Scientist: The target is a CRM domain-containing protein from Desulfobacteraceae: MILERENIVFLKGAQRKYLRGLAHNYNPAAFVGHKGITDSLINEINDALEACELIKVKFVDFKERKIKSMMALDIAEKTDSHLAGLIGHVAFYYRQHKDQGKRKIVLP

The starting nanobody is: DVQLVESGGGLVQAGGSLRLSCAASGFTFSKRFMYWGRQAPGKGREWVSGINTAGSITAYASSVKGRFTISRDNAKNTLYLQMNNLKPEDTALYYCARGGGRSGGFAYWGQGTQVTVSS

Predicted complex (target, then binder):
């Protein structure tokens, strides 16, 4: 139960741009392959978001841009995270840590 | 148990139409994105179409856009693929897929239904 609403509900354009800039040199934390969105993938992404709050996920061998975009949205919904962008084959996900003491990223 | 059961495949002449169905059980269908994929003999699996939970957003592979229509009936827990103007290159085993769950359920694929398009 949430008694107060301090979490980020919606990312603004400037915040999305800031997050993509911050993650520019990150290595992908997870990969989406021909099997699609598996439970192991969702677990990897959740673990990475818990550790880092901001991650890259790379789509491998996805030729269909519209399906890739759909899957990127699906992943954000499944991980309760924000899609900060999809550039080429790389999706950027942000999820603020619920424990304020573990938060590493301050949004503008 | 999660189950996805495809049906509606068959043999059809080029230019013809088929409607595939995917009956879903064992999970809350209305809360999952759903997808169609296909695999032609000797080829890798490819994604064909996807649809969000409400059916308000759809996506298509470029090779099928304008010919195929994905839809869902959340009251009947059923996913559909209307395939029009079928071509020999659409010949494949078609299967539906559920996206993975937040709580760690399996990403599931059905067993598939064969579509064969003759020239």
């Amino acid at each position: 139960m949430i008694l107060e609403r301090e979490n980020i509900v919606f990312l603004k354009g400037a915040q999305r741009k800031y997050l993509r800039g911050l993650a520019h040199n990150y290595n992908p934390a997870a990969f989406v392959g021909h099997k699609g969105i598996t439970d192991s993938l969702i677990n990897e992404i959740n673990d990475a978001l818990e550790a880092c709050e901001l991650i890259k996920v790379k789509f491998v061998d996805f030729k269909e841009r519209k399906i890739k975009s759909m899957m990127a949205l699906d992943i954000a919904e499944k991980t309760d995270s924000h899609l900060a962008g999809l550039i080429g084959h790389v999706a950027f996900y942000y999820r603020q840590h619920k424990d304020q003491g573990k938060r590493k990223i301050v949004l503008p | 148990d999660v189950q996805l059961v495809e049906s509606g495949g068959g043999l059809v002449q080029a230019g013809g139409s088929l409607r595939l169905s995917c009956a879903a059980s064992g999970f809350t269908f209305s809360k999952r994105f759903m997808y169609w994929g296909r695999q032609a003999p000797g080829k890798g699996r490819e994604w064909v179409s996807g649809i969000n939970t409400a059916g308000s957003i759809t996506a298509y592979a470029s090779s099928v856009k304008g010919r195929f229509t994905i839809s869902r009936d959340n009251a009947k827990n059923t996913l559909y693929l209307q395939m029009n103007n079928l071509k020999p290159e659409d010949t494949a085993l078609y299967y539906c897929a559920r996206g993975g769950g937040r709580s760690g359920g399996f990403a599931y694929w059905g067993q598939g239904t064969q579509v064969t398009v003759s020239s």

Colleague: All the structures and binding effects we discuss are computed predictions, not measurements.

Scientist: Nanobody Gly50, in CDR2, grazes target Ile67 and Met70. Does binding survive p.Gly50Ile intact?

Colleague: No, it is predicted to weaken, and no reliable pose emerges. A branched side chain may be hard to accommodate in this background. The starting design remains the baseline.

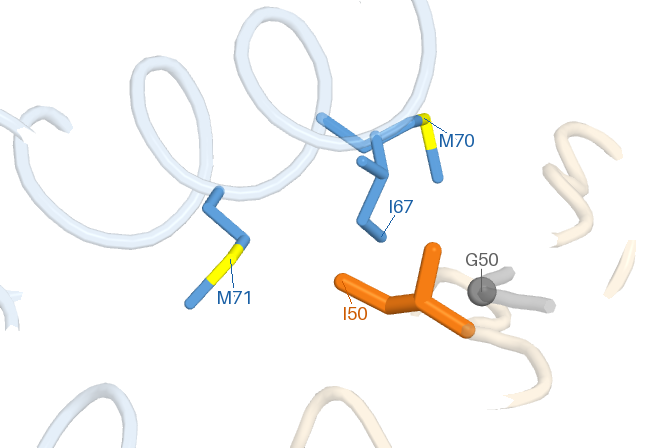
Mutation p.Gly50Ile, with the old residue in gray, the new in orange, and target Ile67, Met70 and Met71 in blue. Here and below, any dashes link polar atoms that lie close in one sampled model; a bond that most other predictions lack is treated as absent in the text.

Scientist: Gly99, in CDR3, brushes target Ile37, Asp74 and Lys78. Would p.Gly99Asn together with p.Gly50Ile be expected to raise or lower binding?

Colleague: Lower it, most likely, so the baseline stays. The pose is uncertain, and since p.Gly50Ile does poorly alone, this says little about the asparagine.

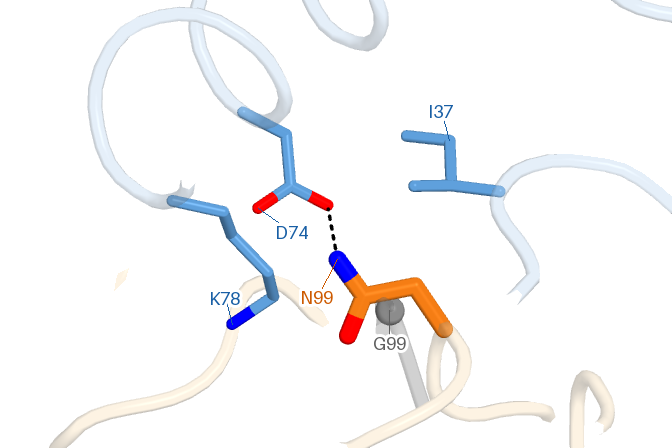
Mutation p.Gly99Asn beside target Ile37, Asp74 and Lys78.

Scientist: Arg32 in CDR1 just reaches target Lys78, Thr53 in CDR2 skims target Glu77, and Arg102 in CDR3 has no stable partner. How would p.Arg32Tyr, p.Thr53Ser and p.Arg102Leu change the interaction?

Colleague: They are predicted to strengthen it, and all three enter the baseline. Tyr32 rests against target Lys78 and Leu102 against target Ile42, while Ser53 still skims Glu77. Removing a positive charge near the lysine and adding nonpolar contact could both help, but their contributions can't be separated.

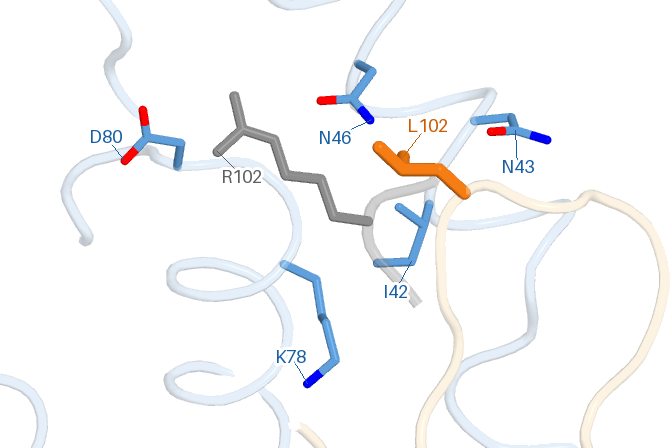
Mutation p.Arg102Leu with target Ile42, Asn43, Asn46, Lys78 and Asp80.

Scientist: Tyr35 in CDR1 lies against target Met70 and Met71 and hydrogen-bonds to target Asp74. Ile51 in CDR2 grazes Met70. Does binding survive p.Tyr35Trp and p.Ile51Thr intact?

Colleague: No, predicted binding weakens sharply, and neither is kept. No dependable pose is found. Tryptophan is bulkier and lacks the hydroxyl that suits the aspartate, though the threonine could also be responsible.

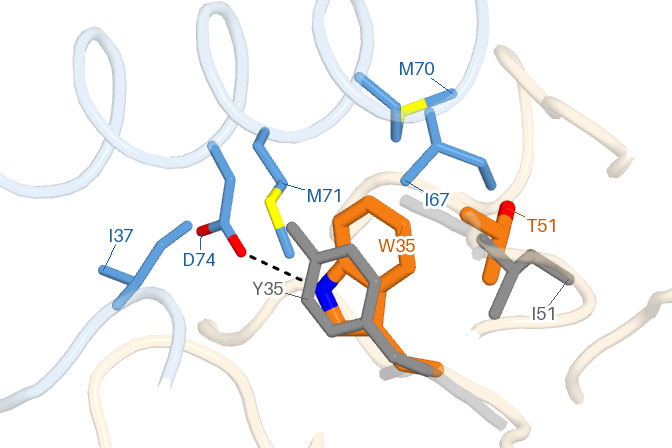
Mutations p.Tyr35Trp and p.Ile51Thr with target Met70, Met71, Asp74 and their neighbours.

Scientist: In CDR2, Gly50 now only brushes target Met70, while Ile57 leans on it. Relative to the baseline, would p.Gly50Ile with p.Ile57His be expected to raise or lower binding?

Colleague: Raise it, most likely, and both are carried forward. Ile50 nestles against target Ile67 and Met70, and His57 keeps the Met70 contact. Meanwhile, nanobody Tyr35 loses its packing with Met70, framework Trp47 loses Ile67, and nanobody Lys65 nears the like-charged target Lys66. Covering the hydrophobic helix face plausibly outweighs those costs. Since the same isoleucine hurts the starting design, its effect seems to depend on His57 or the mutations already adopted.

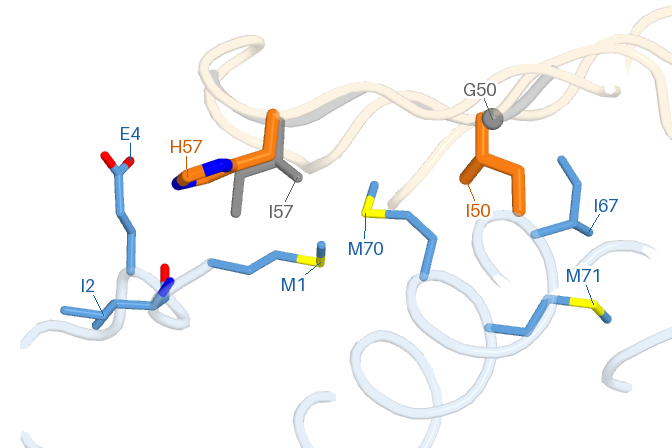
Mutations p.Ile57His and p.Gly50Ile with target residues including Ile67, Met70 and Met71.

Scientist: Nanobody Ile51 still hardly meets target Met70. How would p.Ile51Arg change the interaction?

Colleague: It would weaken it greatly in the model, so isoleucine stays. Arginine makes the same faint contact, so the contacts don't explain the loss. Perhaps isoleucine supports CDR2 from within.

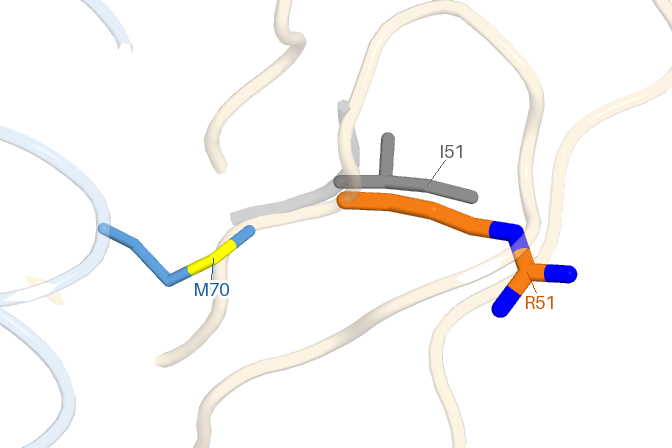
Mutation p.Ile51Arg near target Met70.

Scientist: Phe33 in CDR1 covers target Met70, Leu73 and Asp74. Nanobody Tyr35 meets target Met71 and hydrogen-bonds to Asp74, and nanobody Ile51 grazes Met70. Does binding survive p.Phe33Tyr, p.Tyr35Leu and p.Ile51Trp intact?

Colleague: No, it is predicted to fall steeply, and the baseline stands. The candidate has no convincing placement. Leucine can't supply the hydrogen bond, and the larger rings may crowd their surroundings, but no single mutation can be blamed.

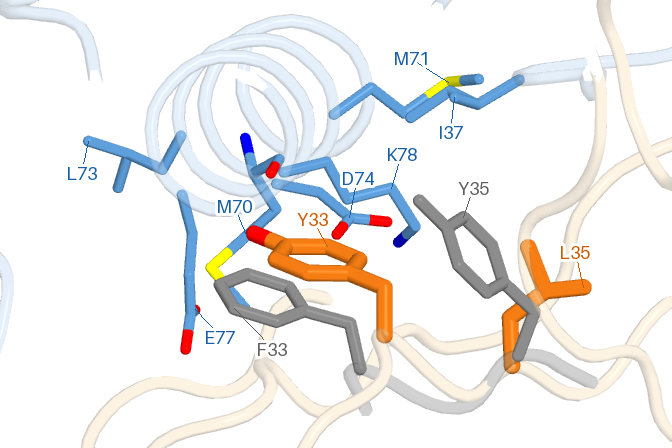
Mutations p.Phe33Tyr and p.Tyr35Leu laid onto the earlier pose, near target Met70, Met71, Leu73 and Asp74.

Scientist: Nanobody Ser53 skims target Glu77. In CDR3, Gly101 makes a backbone hydrogen bond to target Asp39, which Gly104 brushes. Would p.Ser53Asn, p.Gly101Asn and p.Gly104Pro be expected to raise or lower binding?

Colleague: Lower it, most likely by a lot, so none is adopted. The pose is unresolved. Glycine permits backbone shapes that other residues, especially proline, resist, so CDR3 may be distorted.

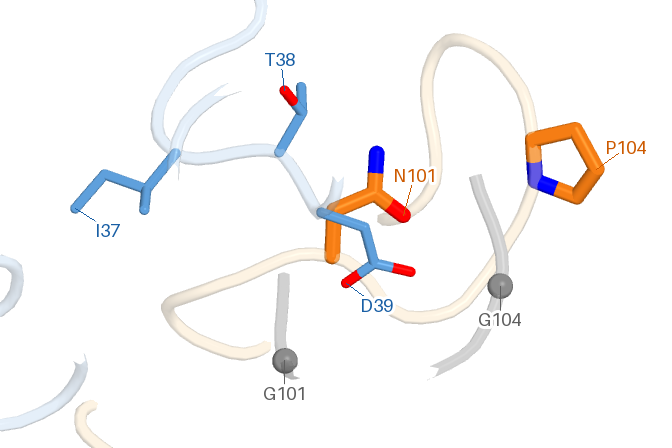
Mutations p.Gly101Asn and p.Gly104Pro laid onto the earlier pose, beside target Ile37, Thr38 and Asp39.

Scientist: Nanobody Gly99 lightly contacts target Ile37 and Lys78. How would p.Gly99Asn alone change the interaction?

Colleague: It is predicted to strengthen it, and joins the baseline. Asn99 settles against target Lys78, and the pose shifts. A modest, neutral polar side chain probably suits this charged spot. Here the gain belongs to one mutation, whose earlier pairing on the starting design gives no sign of it.

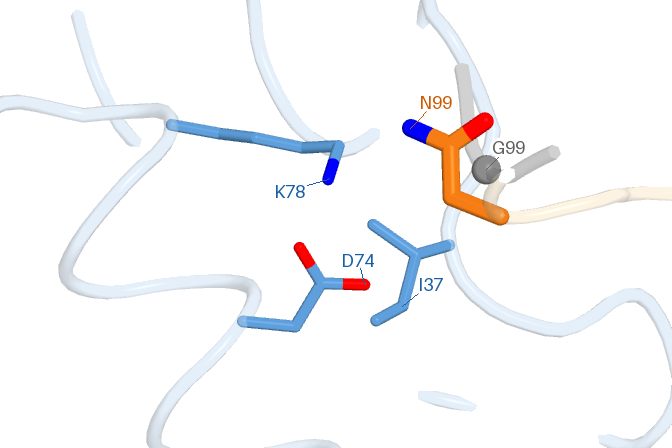
Mutation p.Gly99Asn with target Ile37, Asp74 and Lys78.

Scientist: Nanobody Ile50 sits against target Ile67 and Met70, and its neighbour Ile51 grazes Met70. Does binding survive p.Ile50Phe and p.Ile51Leu intact?

Colleague: No, computed binding drops heavily, and both isoleucines stay. There is no trustworthy pose. Both replacements remain hydrophobic, which suggests that size or shape is the problem.

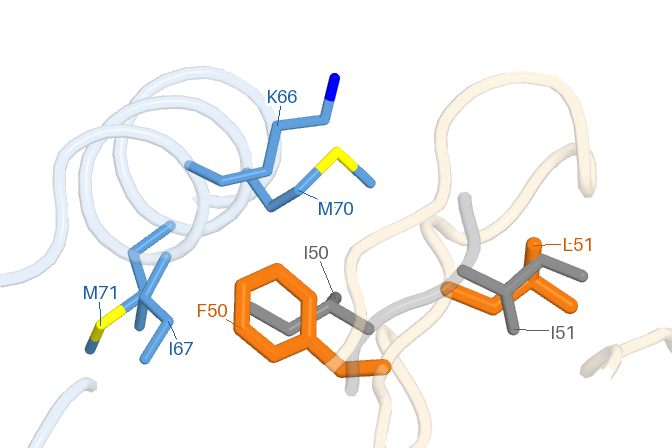
Mutations p.Ile50Phe and p.Ile51Leu with target Lys66, Ile67, Met70 and Met71.

Scientist: Ala54 in CDR2 has no lasting contact with the target. Would p.Ala54Gly be expected to raise or lower binding?

Colleague: Neither; it would likely leave binding about the same, and the baseline keeps alanine. Glycine finds no partner either, so the methyl group appears to matter little.

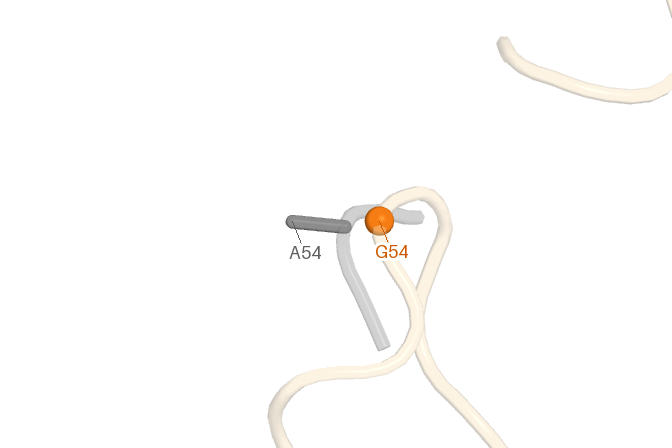
Mutation p.Ala54Gly, with no target residue close enough to draw.

Scientist: Asn52 in CDR2 just reaches target Met70. How would p.Asn52Tyr change the interaction?

Colleague: It is predicted to weaken it severely, and is dropped. The nanobody can't be placed reliably. There may be no room for a ring, or asparagine may help shape the loop.

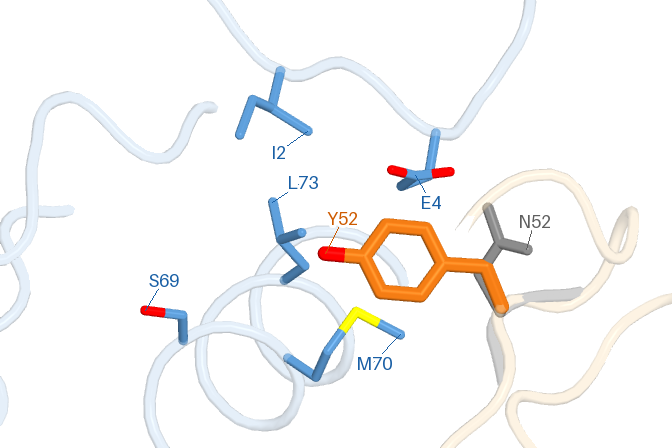
Mutation p.Asn52Tyr laid onto the earlier pose, near target Ile2, Glu4, Ser69, Met70 and Leu73.

Scientist: Nanobody Ile50 rests on target Ile67 and Met70, while nanobody Leu102 now only brushes target His34 and Thr38. Does binding survive p.Ile50Gly and p.Leu102Lys intact?

Colleague: No, it weakens greatly in the model, so the baseline holds. No clear pose emerges. Glycine would give up hydrophobic contact that this background may rely on, although the added charge could contribute too.

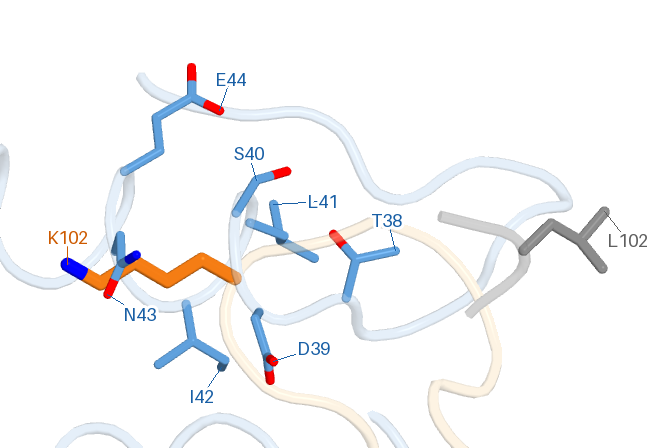
Mutation p.Leu102Lys laid onto the earlier pose, beside target Thr38 through Glu44.

Scientist: Back at nanobody Asn52, with its faint contact to target Met70, would p.Asn52Met be expected to raise or lower binding?

Colleague: Lower it, most likely by a wide margin, so asparagine stays. Again the pose is uncertain. With both a flexible chain and a ring disfavored, the position seems to need something small and polar.

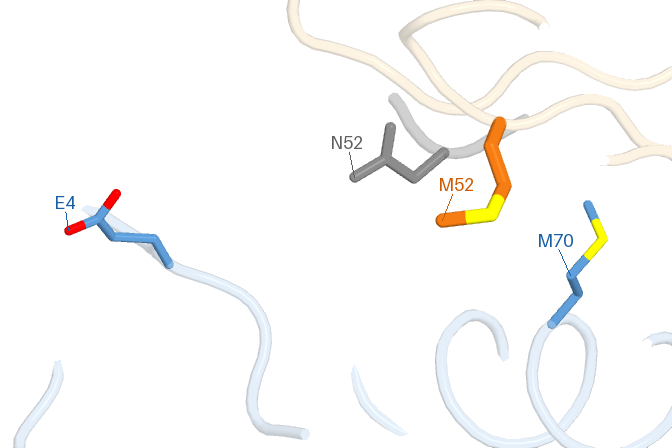
Mutation p.Asn52Met near target Glu4 and Met70.

Scientist: Nanobody Tyr35 hydrogen-bonds to target Asp74, and nanobody Ser53 now does so to target Glu77. Gly100 in CDR3 skims target Gly36 and Ile37. How would p.Tyr35His, p.Ser53Asp and p.Gly100Ala change the interaction?

Colleague: They are predicted to weaken it drastically, and none is kept. Without a dependable pose I can only infer why: histidine may fall short of Asp74, aspartate may repel Glu77, and alanine may strain the loop.

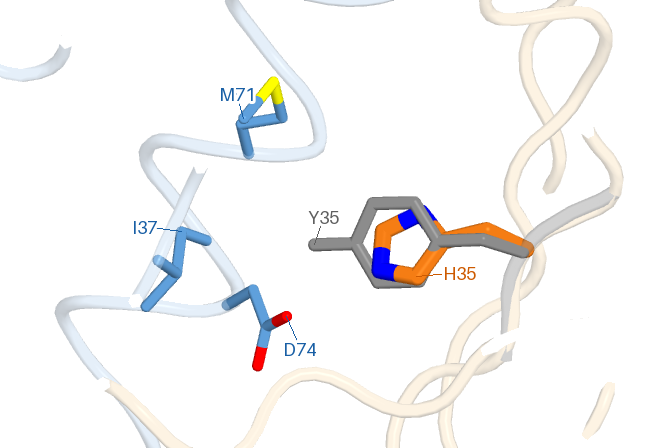
Mutation p.Tyr35His laid onto the earlier pose, with target Ile37, Met71 and Asp74.

Scientist: Nanobody Tyr32 leans on target Lys78, Ala59 in CDR2 fits against target Lys66, Ile67 and Met70, and nanobody Leu102 grazes target His34 and Thr38. Does binding survive p.Tyr32Asp, p.Ala59Tyr and p.Leu102Gln intact?

Colleague: No, predicted binding is far weaker, and the baseline is unchanged. Asp32 forms a salt bridge with target Lys78 but approaches the like-charged target Asp74. Tyr59 keeps alanine's contacts and hydrogen-bonds to target Glu64, while framework Ser62 loses a hydrogen bond to that glutamate. Gln102 brushes target Asp39, and nanobody Asn99 gains packing with target Ile37 and a hydrogen bond to its backbone. Repulsion and the lost bond may outweigh these additions.

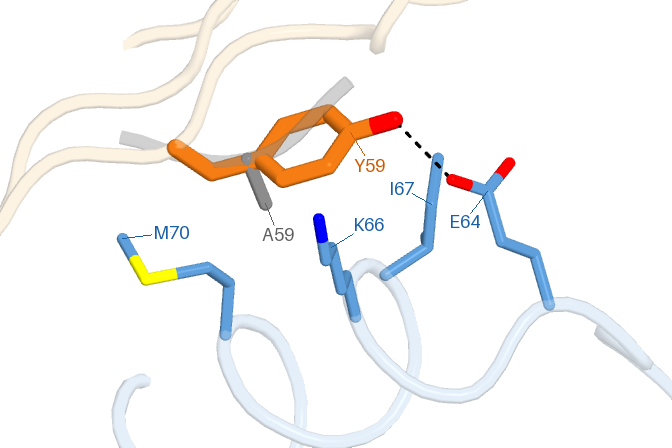
Mutation p.Ala59Tyr with target Glu64, Lys66, Ile67 and Met70.

Scientist: Nanobody Asn99 lies against target Lys78. Relative to the baseline, would p.Asn99Arg be expected to raise or lower binding?

Colleague: Lower it, most likely steeply, so asparagine remains. Arg99 contacts target Ile37, Asp74 and Lys78, forming a salt bridge with the aspartate but bringing positive charge near the lysine. The pose shifts, nanobody Leu102 meets Lys78, and nanobody Ser53 loses its hydrogen bond to target Glu77. The repulsion and rearrangement probably cost more than the salt bridge returns.

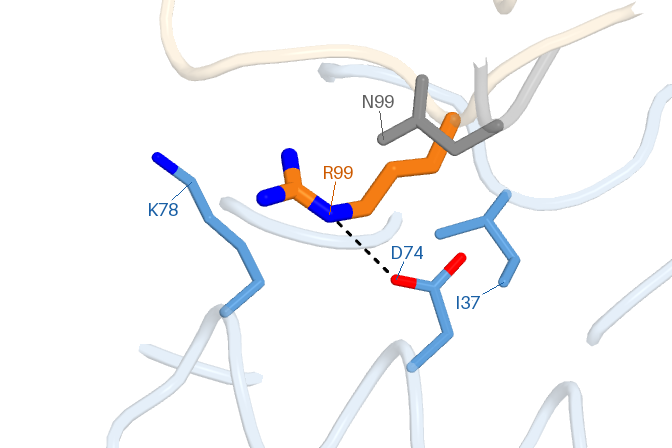
Mutation p.Asn99Arg among target Ile37, Asp74 and Lys78.

Scientist: Nanobody Phe33 spans target Met70, Leu73, Asp74 and Glu77. How would p.Phe33Gly change the interaction?

Colleague: It is predicted to weaken it greatly, so phenylalanine is retained. No credible pose remains, probably because removing the ring takes away a broad contact along the target helix.

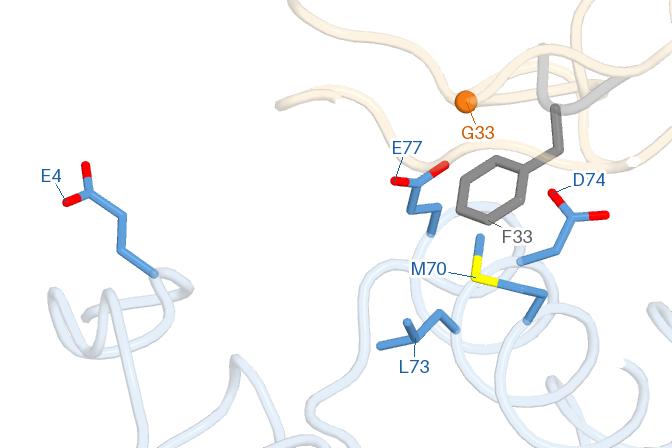
Mutation p.Phe33Gly with target Glu4, Met70, Leu73, Asp74 and Glu77.

Scientist: Which candidate is best overall?

Colleague: The one carrying p.Arg32Tyr, p.Gly50Ile, p.Thr53Ser, p.Ile57His, p.Gly99Asn and p.Arg102Leu. It is predicted to bind far better than the start, with a confidently modelled interface.

Its sequence is: DVQLVESGGGLVQAGGSLRLSCAASGFTFSKYFMYWGRQAPGKGREWVSIINSAGSHTAYASSVKGRFTISRDNAKNTLYLQMNNLKPEDTALYYCARNGGLSGGFAYWGQGTQVTVSS

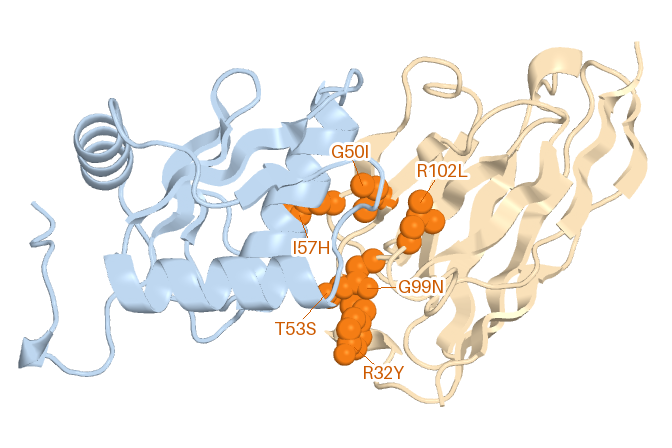
The whole final complex, with the target pale blue, the nanobody pale orange, and side chains that differ from the start as orange spheres.

Scientist: What does this target want from a binder?

Colleague: The predictions favor close coverage of the target's helical face around Ile67, Met70 and Leu73. The nanobody supplies it with aromatic Phe33, small Ala59, and branched, hydrophobic Ile50, which is favored only in candidates that also carry the His57 ring. Around that patch, nanobody Tyr35, Ser53 and Ser62 offer hydroxyls to target Asp74, Glu77 and Glu64 respectively, while the neutral nanobody residues Tyr32 and Asn99 lie against target Lys78.

They disfavor charged side chains near target Asp74 and Lys78, where attracting one risks repelling the other. On the nanobody, they also argue against removing the Phe33 ring, enlarging Asn52 or putting arginine in place of Ile51, even though those last two hardly contact the target. Keeping Tyr35 and the remaining CDR3 glycines looks prudent too, although that evidence comes only from combined mutations.